# Shaping a minibinder against a bacterial HU protein

The target is an HU family protein from Alphaproteobacteria, one of the small DNA-binding proteins that help organize bacterial chromosomes. Its site combines helical surfaces with a stretch of strand and loop, mixing nonpolar and polar side chains.

Target sequence: MNKHDLIAAVAASTNLSKVDAANAIDSVLTVITKSLKKKEKVLLVGFGTFQVSKRKASEGRNPQTGEKIKIPAAIVPRFKASKALKDAIN

Starting binder, 81 residues: MTLRELARRHIDAGKRILNAARNGETDATDTTTTSDDEEIRAATEAATKALKSGDTTTATTIAYLLIVTGALTLIILDNNS

Structure prediction before any mutation:
Amino acid sequence: MNKHDLIAAVAASTNLSKVDAANAIDSVLTVITKSLKKKEKVLLVGFGTFQVSKRKASEGRNPQTGEKIKIPAAIVPRFKASKALKDAIN
Amino acid sequence: MTLRELARRHIDAGKRILNAARNGETDATDTTTTSDDEEIRAATEAATKALKSGDTTTATTIAYLLIVTGALTLIILDNNS
């Protein structure tokens, strides 16, 4: 399922036009991105939470050369599924 | 209240807010709020406040969040039933 298929499914589930469903999906993706830039969580009740995690700086090895490399600290996005979502897919 | 019913309430509230923003209305509240609807009530109040201040963009964004939250839940439930 790609984004186009998701838009169609949302339109069908909500009885919205395809344009309105597309706008809704785009707006939600934008809000999630903006909120995570502020390190704020986005909770979708019954589905899950979008949040950030902090990856600490560390060291690793280049798998091609074996050379020691520094892995910088980063903020990474994370999705944590709700219990309802986990139960629904099992 | 079932998860399917809660999902439909999210969608209905979002559609009310969206219609209010489009029609130039400043009140998107409705009569159906319960304790299970705490998130919906808070979102509707925030959207109504935005509408009263002329900020239809914020109200529309709130509406879209409610709609997508409910839609995603229904899509999951329909795929697993």

The structures here are models, so every effect on binding should be read as a prediction. Each step makes one or more replacements in the binder and is compared with the reference, the best design up to that point.

## 1. What does Leu65Phe do?

Leu65, on the binder's third helix, rests against target Val28 and Val31. The variant outperforms the starting design in silico and becomes the reference. Phe65 contacts Val42 and Leu44 instead, so the larger ring probably helps by reaching these nonpolar strand residues.

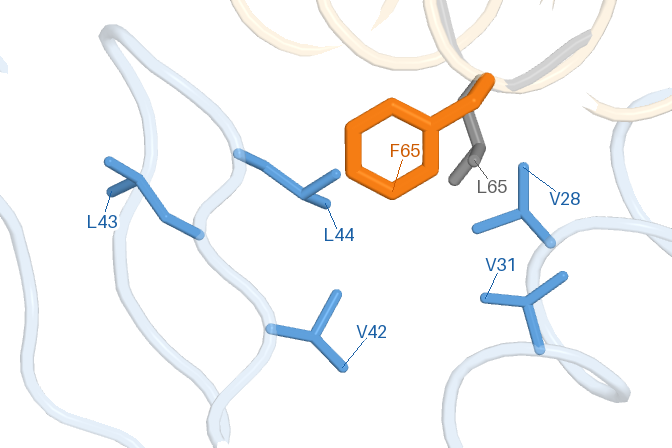
Leu65Phe near target Val28, Val31, Val42 and Leu44, with the old side chain gray, the new one orange and target residues blue. The close-ups each come from a single predicted structure, whose polar contacts are dashed; a bond that most other predictions lack is treated as absent in the text.

## 2. How does Ile67Tyr/Thr73Ser fare?

In the same helix, Ile67 lies against target Thr14 and Leu16, while Thr73 grazes Val45, Gly46 and Phe47. The modelled interaction gets much weaker, and the pair is dropped. Tyr67 keeps only Leu16, Ser73 just brushes Gly46, and binder Lys15 loses target Leu16. The bulky ring may fit poorly, but the serine could share the blame.

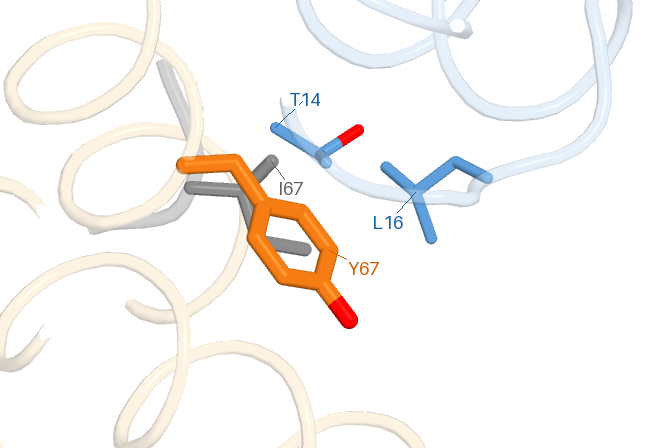
Ile67Tyr beside target Thr14 and Leu16.

## 3. What comes of Tyr64Thr/Asn80Asp?

Tyr64 covers target Asn23, Ala24 and Ser27, and Asn80, in the binder's tail, meets Ala88. This design underperforms in silico by a wide margin, so the reference stays. Thr64 reaches only Ala24, Asp80 hardly meets Ala88, and binder Thr69 loses target Val45. Lost ring coverage is a plausible cause, though the added charge may also matter.

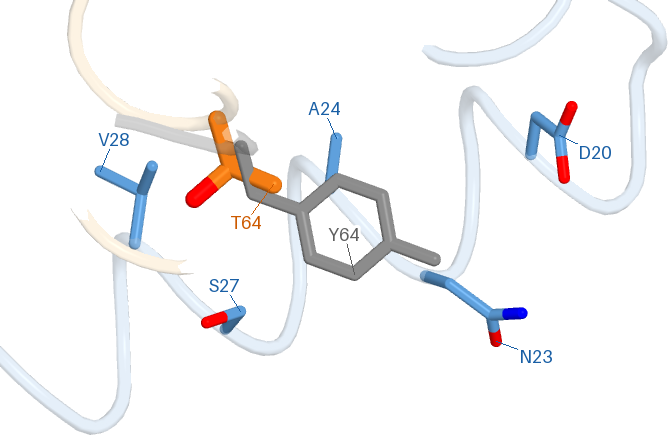
Tyr64Thr with target Asn23, Ala24 and Ser27.

## 4. What is the effect of Ile76Val?

Ile76, late in the third helix, contacts target Phe47 and Leu85. The modelled interaction gets stronger, and Val76 is carried forward. It keeps both partners and adds Ala84, while binder Leu3 and Thr73 settle against target Gly46. Removing one carbon may let the helix sit closer while staying nonpolar.

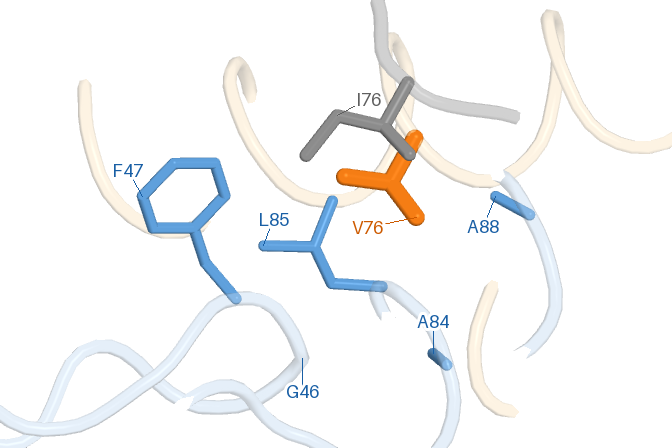
Ile76Val among target Gly46, Phe47, Ala84 and Leu85.

## 5. What happens with Thr69Ala/Thr73Ile?

Thr69 touches target Leu44 and Val45. Thr73 lies against Gly46 and forms a hydrogen bond to the Val45 backbone. The pair underperforms in silico and is set aside. Ala69 scarcely reaches Leu44, and Ile73 contacts Val45 and Gly46 but has no hydroxyl for the bond. Binder Val76 also loses target Ala84. Any of these losses could contribute.

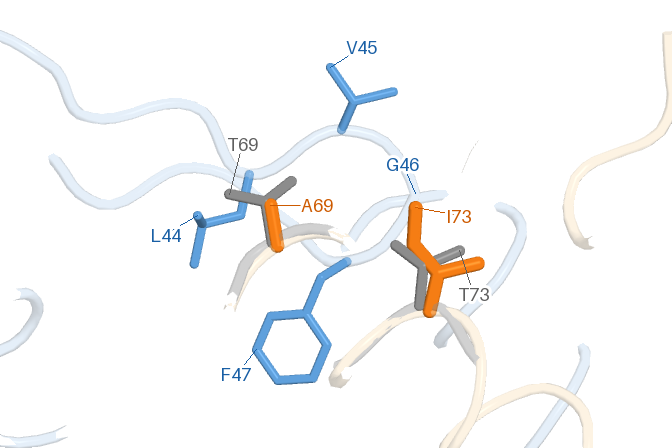
Thr69Ala/Thr73Ile along target Leu44, Val45, Gly46 and Phe47.

## 6. Does Tyr64Phe change anything?

This replacement removes the hydroxyl from the ring that covers target Asn23, Ala24 and Ser27. The modelled interaction gets weaker, so Tyr64 stays. Phe64 has the same partners, leaving the result unexplained by contacts. Tyrosine may simply suit this partly polar surface better.

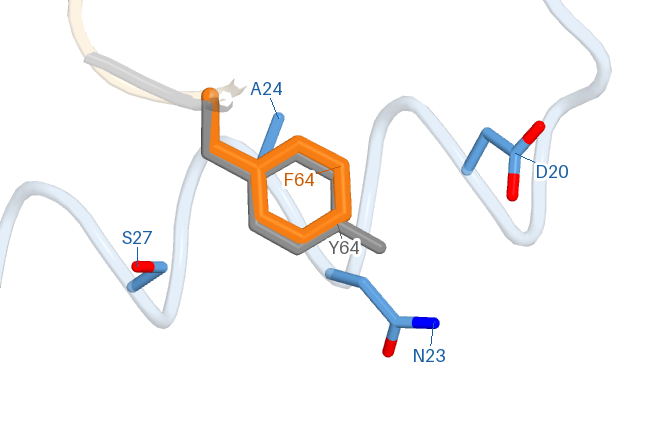
Tyr64Phe by target Asp20, Asn23, Ala24 and Ser27.

## 7. How does Leu74Tyr/Asn80His compare?

Leu74, in the third helix, only skims target Ser13, and Asn80 rests on Ala88. In silico, the variant underperforms the reference and is not kept. Tyr74 still only skims Ser13, while His80 touches both Asp87 and Ala88. These contacts offer no clear reason for the decline.

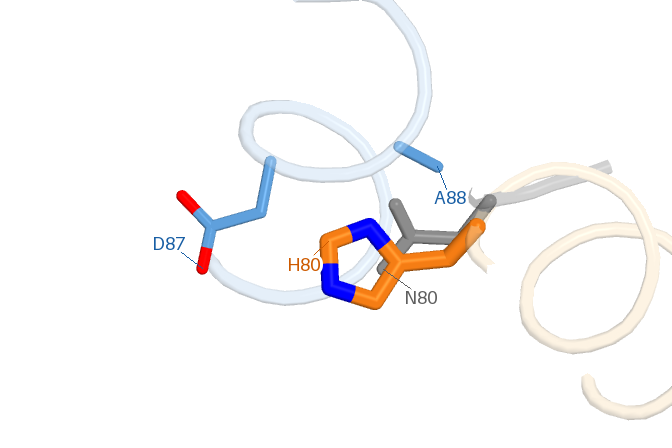
Asn80His near target Asp87 and Ala88.

## 8. What does Asn80His do alone?

Here only the tail residue touching target Ala88 changes. The design performs about the same in silico, and Asn80 remains. His80 again adds Asp87, to no evident benefit. This points to Tyr74, alone or in combination, as the likely cost in step 7.

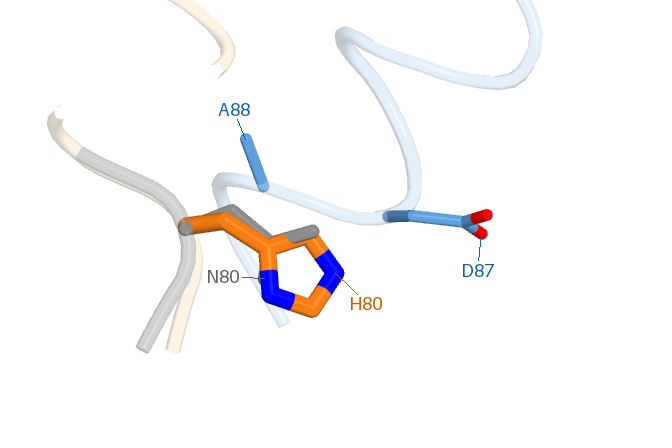
Asn80His alone, with target Asp87 and Ala88.

## 9. What follows from Ile11Val?

Ile11, on the binder's first helix, leans on target Thr14. The modelled interaction is essentially unchanged, and the reference stands. Val11 still reaches Thr14, which suggests that either branched side chain serves. Nearby, binder Ile75 gains target Ser13 as Ile67 loses Thr14.

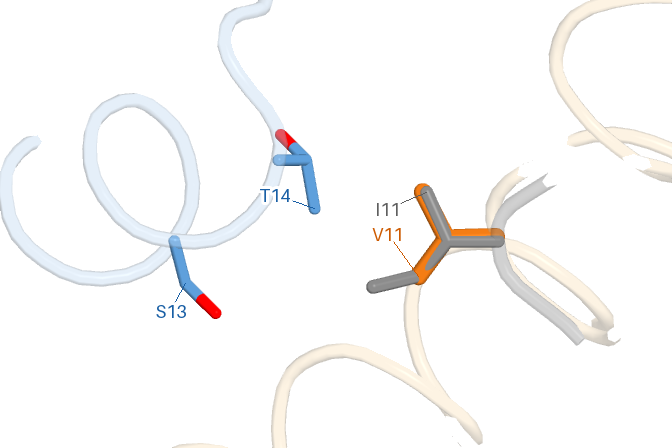
Ile11Val next to target Ser13 and Thr14.

## 10. Where does Ile75Met lead?

In the reference, Ile75 of the third helix contacts target Ala9. The variant comes out level in silico, so isoleucine stays. Met75 touches Val10 as well, but its greater flexibility may offset the extra nonpolar contact.

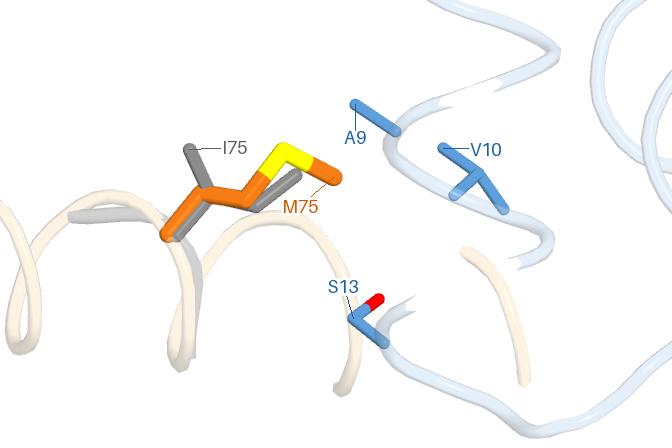
Ile75Met facing target Ala9, Val10 and Ser13.

## 11. What about Glu39Arg?

Glu39, on the binder's second helix, lightly touches target Leu43 and Val45. Reversing its charge leaves the modelled interaction much as it was, and the replacement is not adopted. Arg39 lies more fully against both, but neither offers a charged partner, which may be why the sign matters little.

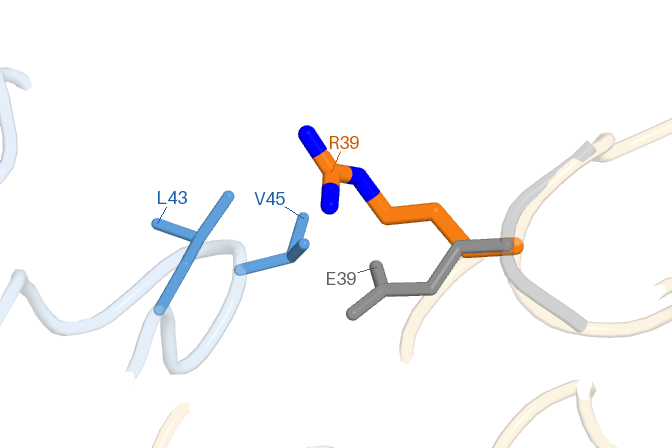
Glu39Arg beside target Leu43 and Val45.

## 12. Does Ser35Thr matter?

Ser35 sits in a binder loop with no lasting contact to the target. The design matches the reference in silico, and serine is retained. Thr35 makes no lasting contact either, so its extra methyl group presumably has nothing to act on.

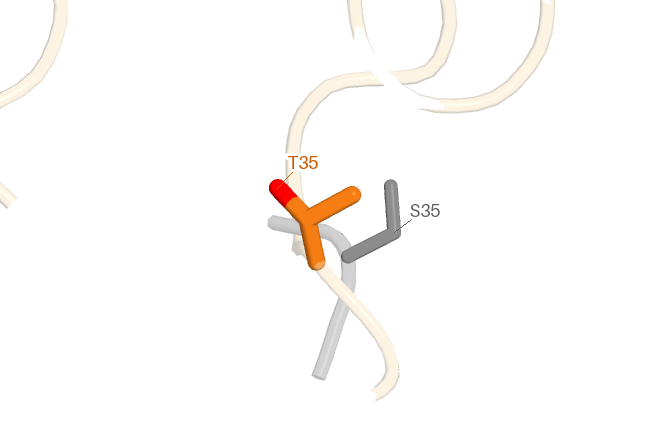
Ser35Thr, with no target residue close enough to be drawn.

## 13. What does Ala71Leu bring?

Ala71, midway along the third helix, sits against target Val10. The variant underperforms heavily in silico and is discarded. The model cannot place the binder reliably, so no new contacts can be described. Leucine is probably too large for a spot where the two proteins approach closely.

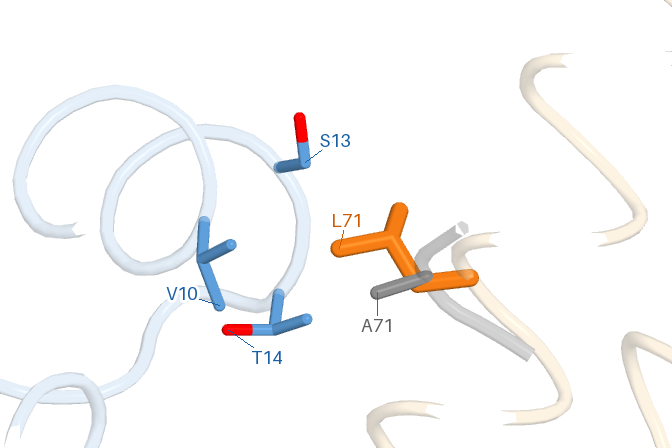
Ala71Leu near target Val10, Ser13 and Thr14.

## 14. How does Phe65Val/Asn79Asp turn out?

Phe65 contacts target Val42 and Leu44, while Asn79, in the tail, grazes Ala88. The modelled interaction gets weaker, and neither replacement is kept. Val65 only brushes Val28 and Val31, and Asp79 has no stable partner. Losing the ring's reach would fit step 1, although the aspartate's effect is not separated.

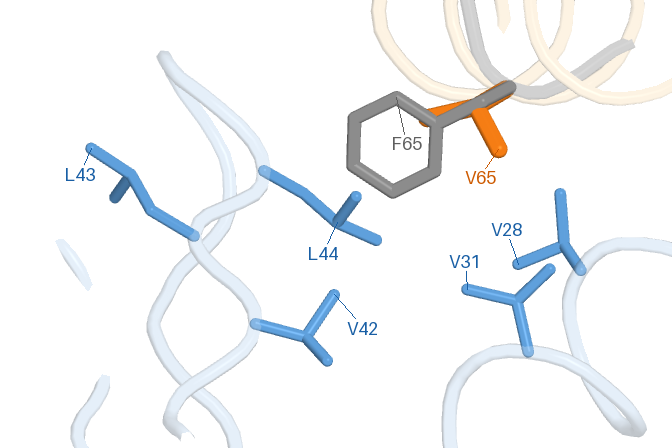
Phe65Val with target Val28, Val31, Val42 and Leu44.

## 15. What results from Val68Lys?

Val68, in the third helix, nestles against target Ala24 and Val28. The modelled interaction becomes far weaker, so valine stays. No dependable bound arrangement emerges for Lys68. A long, charged side chain is likely costly to bury in this nonpolar patch.

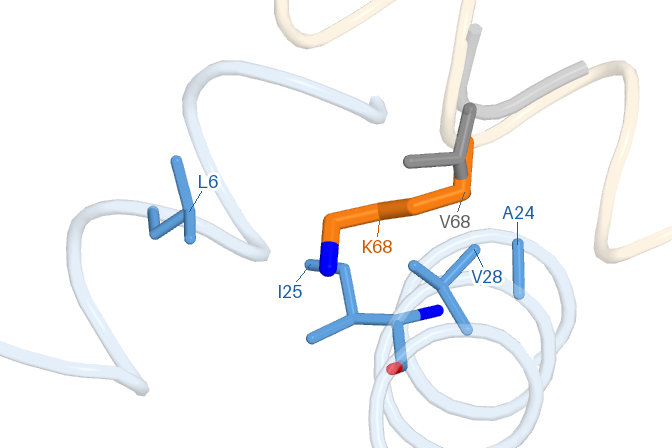
Val68Lys among target Leu6, Ala24, Ile25 and Val28.

## 16. What do we see with Ala71Gly/Asn79Pro?

Ala71 touches target Val10, and Asn79 makes only glancing contact with Ala88. The pair outperforms the reference in silico and takes its place. Gly71 forms a backbone hydrogen bond to target Ser13, which binder Ile75 now touches too. Pro79 has no persistent contact, and Asn80 leaves target Ala88. Glycine may allow a closer approach, consistent with step 13, but proline could also help by reshaping the tail.

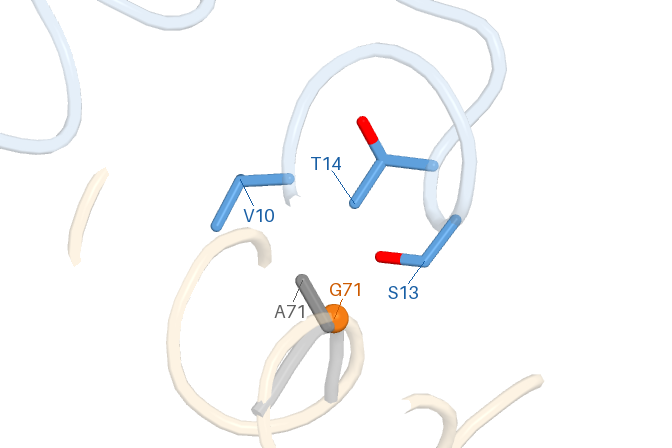
Ala71Gly by target Val10, Ser13 and Thr14.

## 17. How does Leu6Met/Arg22Glu perform?

On the first helix, Leu6 just reaches target Val45, and Arg22 forms a salt bridge with Asp20. The modelled interaction weakens sharply, and the reference is unchanged. Met6 still only grazes Val45, while Glu22 has no steady partner. Trading the bridge for a like charge is the likelier cause, though neither replacement is tested alone.

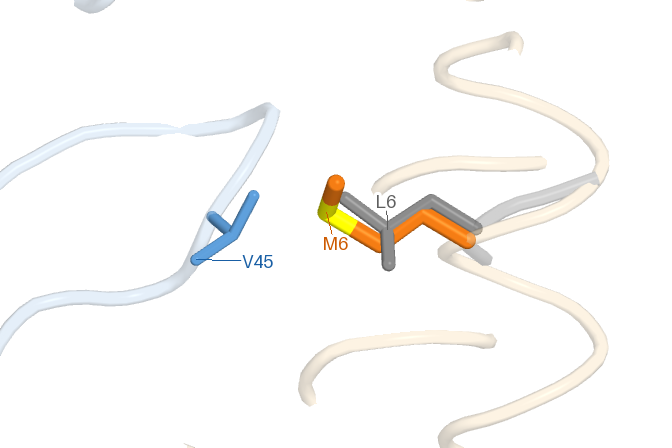
Leu6Met near target Val45.

## 18. What does Ile11Val do in the current reference?

Ile11 still leans on target Thr14, now in a binder carrying Gly71 and Pro79. The variant again performs about equally in silico, and Ile11 is retained. Val11 preserves the contact, so the extra carbon seems dispensable in both settings.

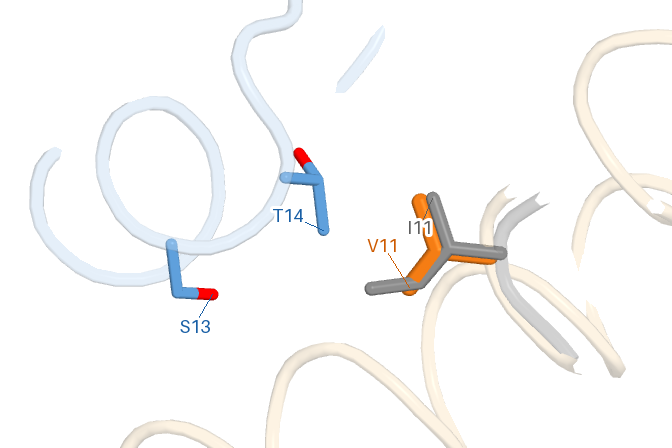
Ile11Val with target Ser13 and Thr14.

## Which design comes out on top?

The best is the step 16 design, carrying Leu65Phe/Ala71Gly/Ile76Val/Asn79Pro. It far outperforms the starting binder in silico, and its interface is predicted with confidence.

Final sequence: MTLRELARRHIDAGKRILNAARNGETDATDTTTTSDDEEIRAATEAATKALKSGDTTTATTIAYFLIVTGGLTLIVLDPNS

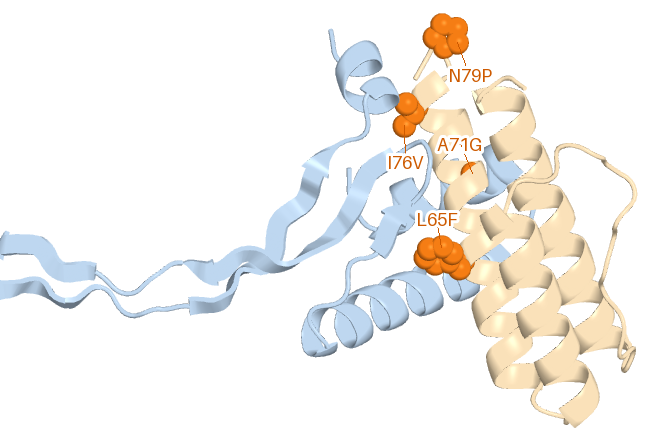
The final complex, with the target pale blue, the binder pale orange and side chains that differ from the start as orange spheres.

## What does this target want from a binder?

The predictions favor an interface carried by the binder's third helix, with side chains sized to each spot. Phenylalanine at 65 reaches target Val42 and Leu44, while the smaller valine at 76 fits Phe47, Ala84 and Leu85. Val68 belongs against target Ala24, Ile25 and Val28, and position 71 should stay tiny, with glycine favored in combination with Pro79. Binder Leu72, never varied, also contacts target Phe47.

Around this core, the models favor tyrosine at 64. Paired replacements suggest, less firmly, keeping Ile67 against target Thr14 and Leu16, Thr69 and Thr73 along the Val45 loop, and Arg22 opposite Asp20. The replacements tried singly at binder positions 11, 35, 39, 75 and 80 make little predicted difference, even when they add contacts.

The predictions argue most clearly against bulk at 71, a buried charge at 68 and loss of the hydroxyl at 64. Tyrosine at 67 or 74, a small residue at 65 and an acidic one at 22 also look best avoided.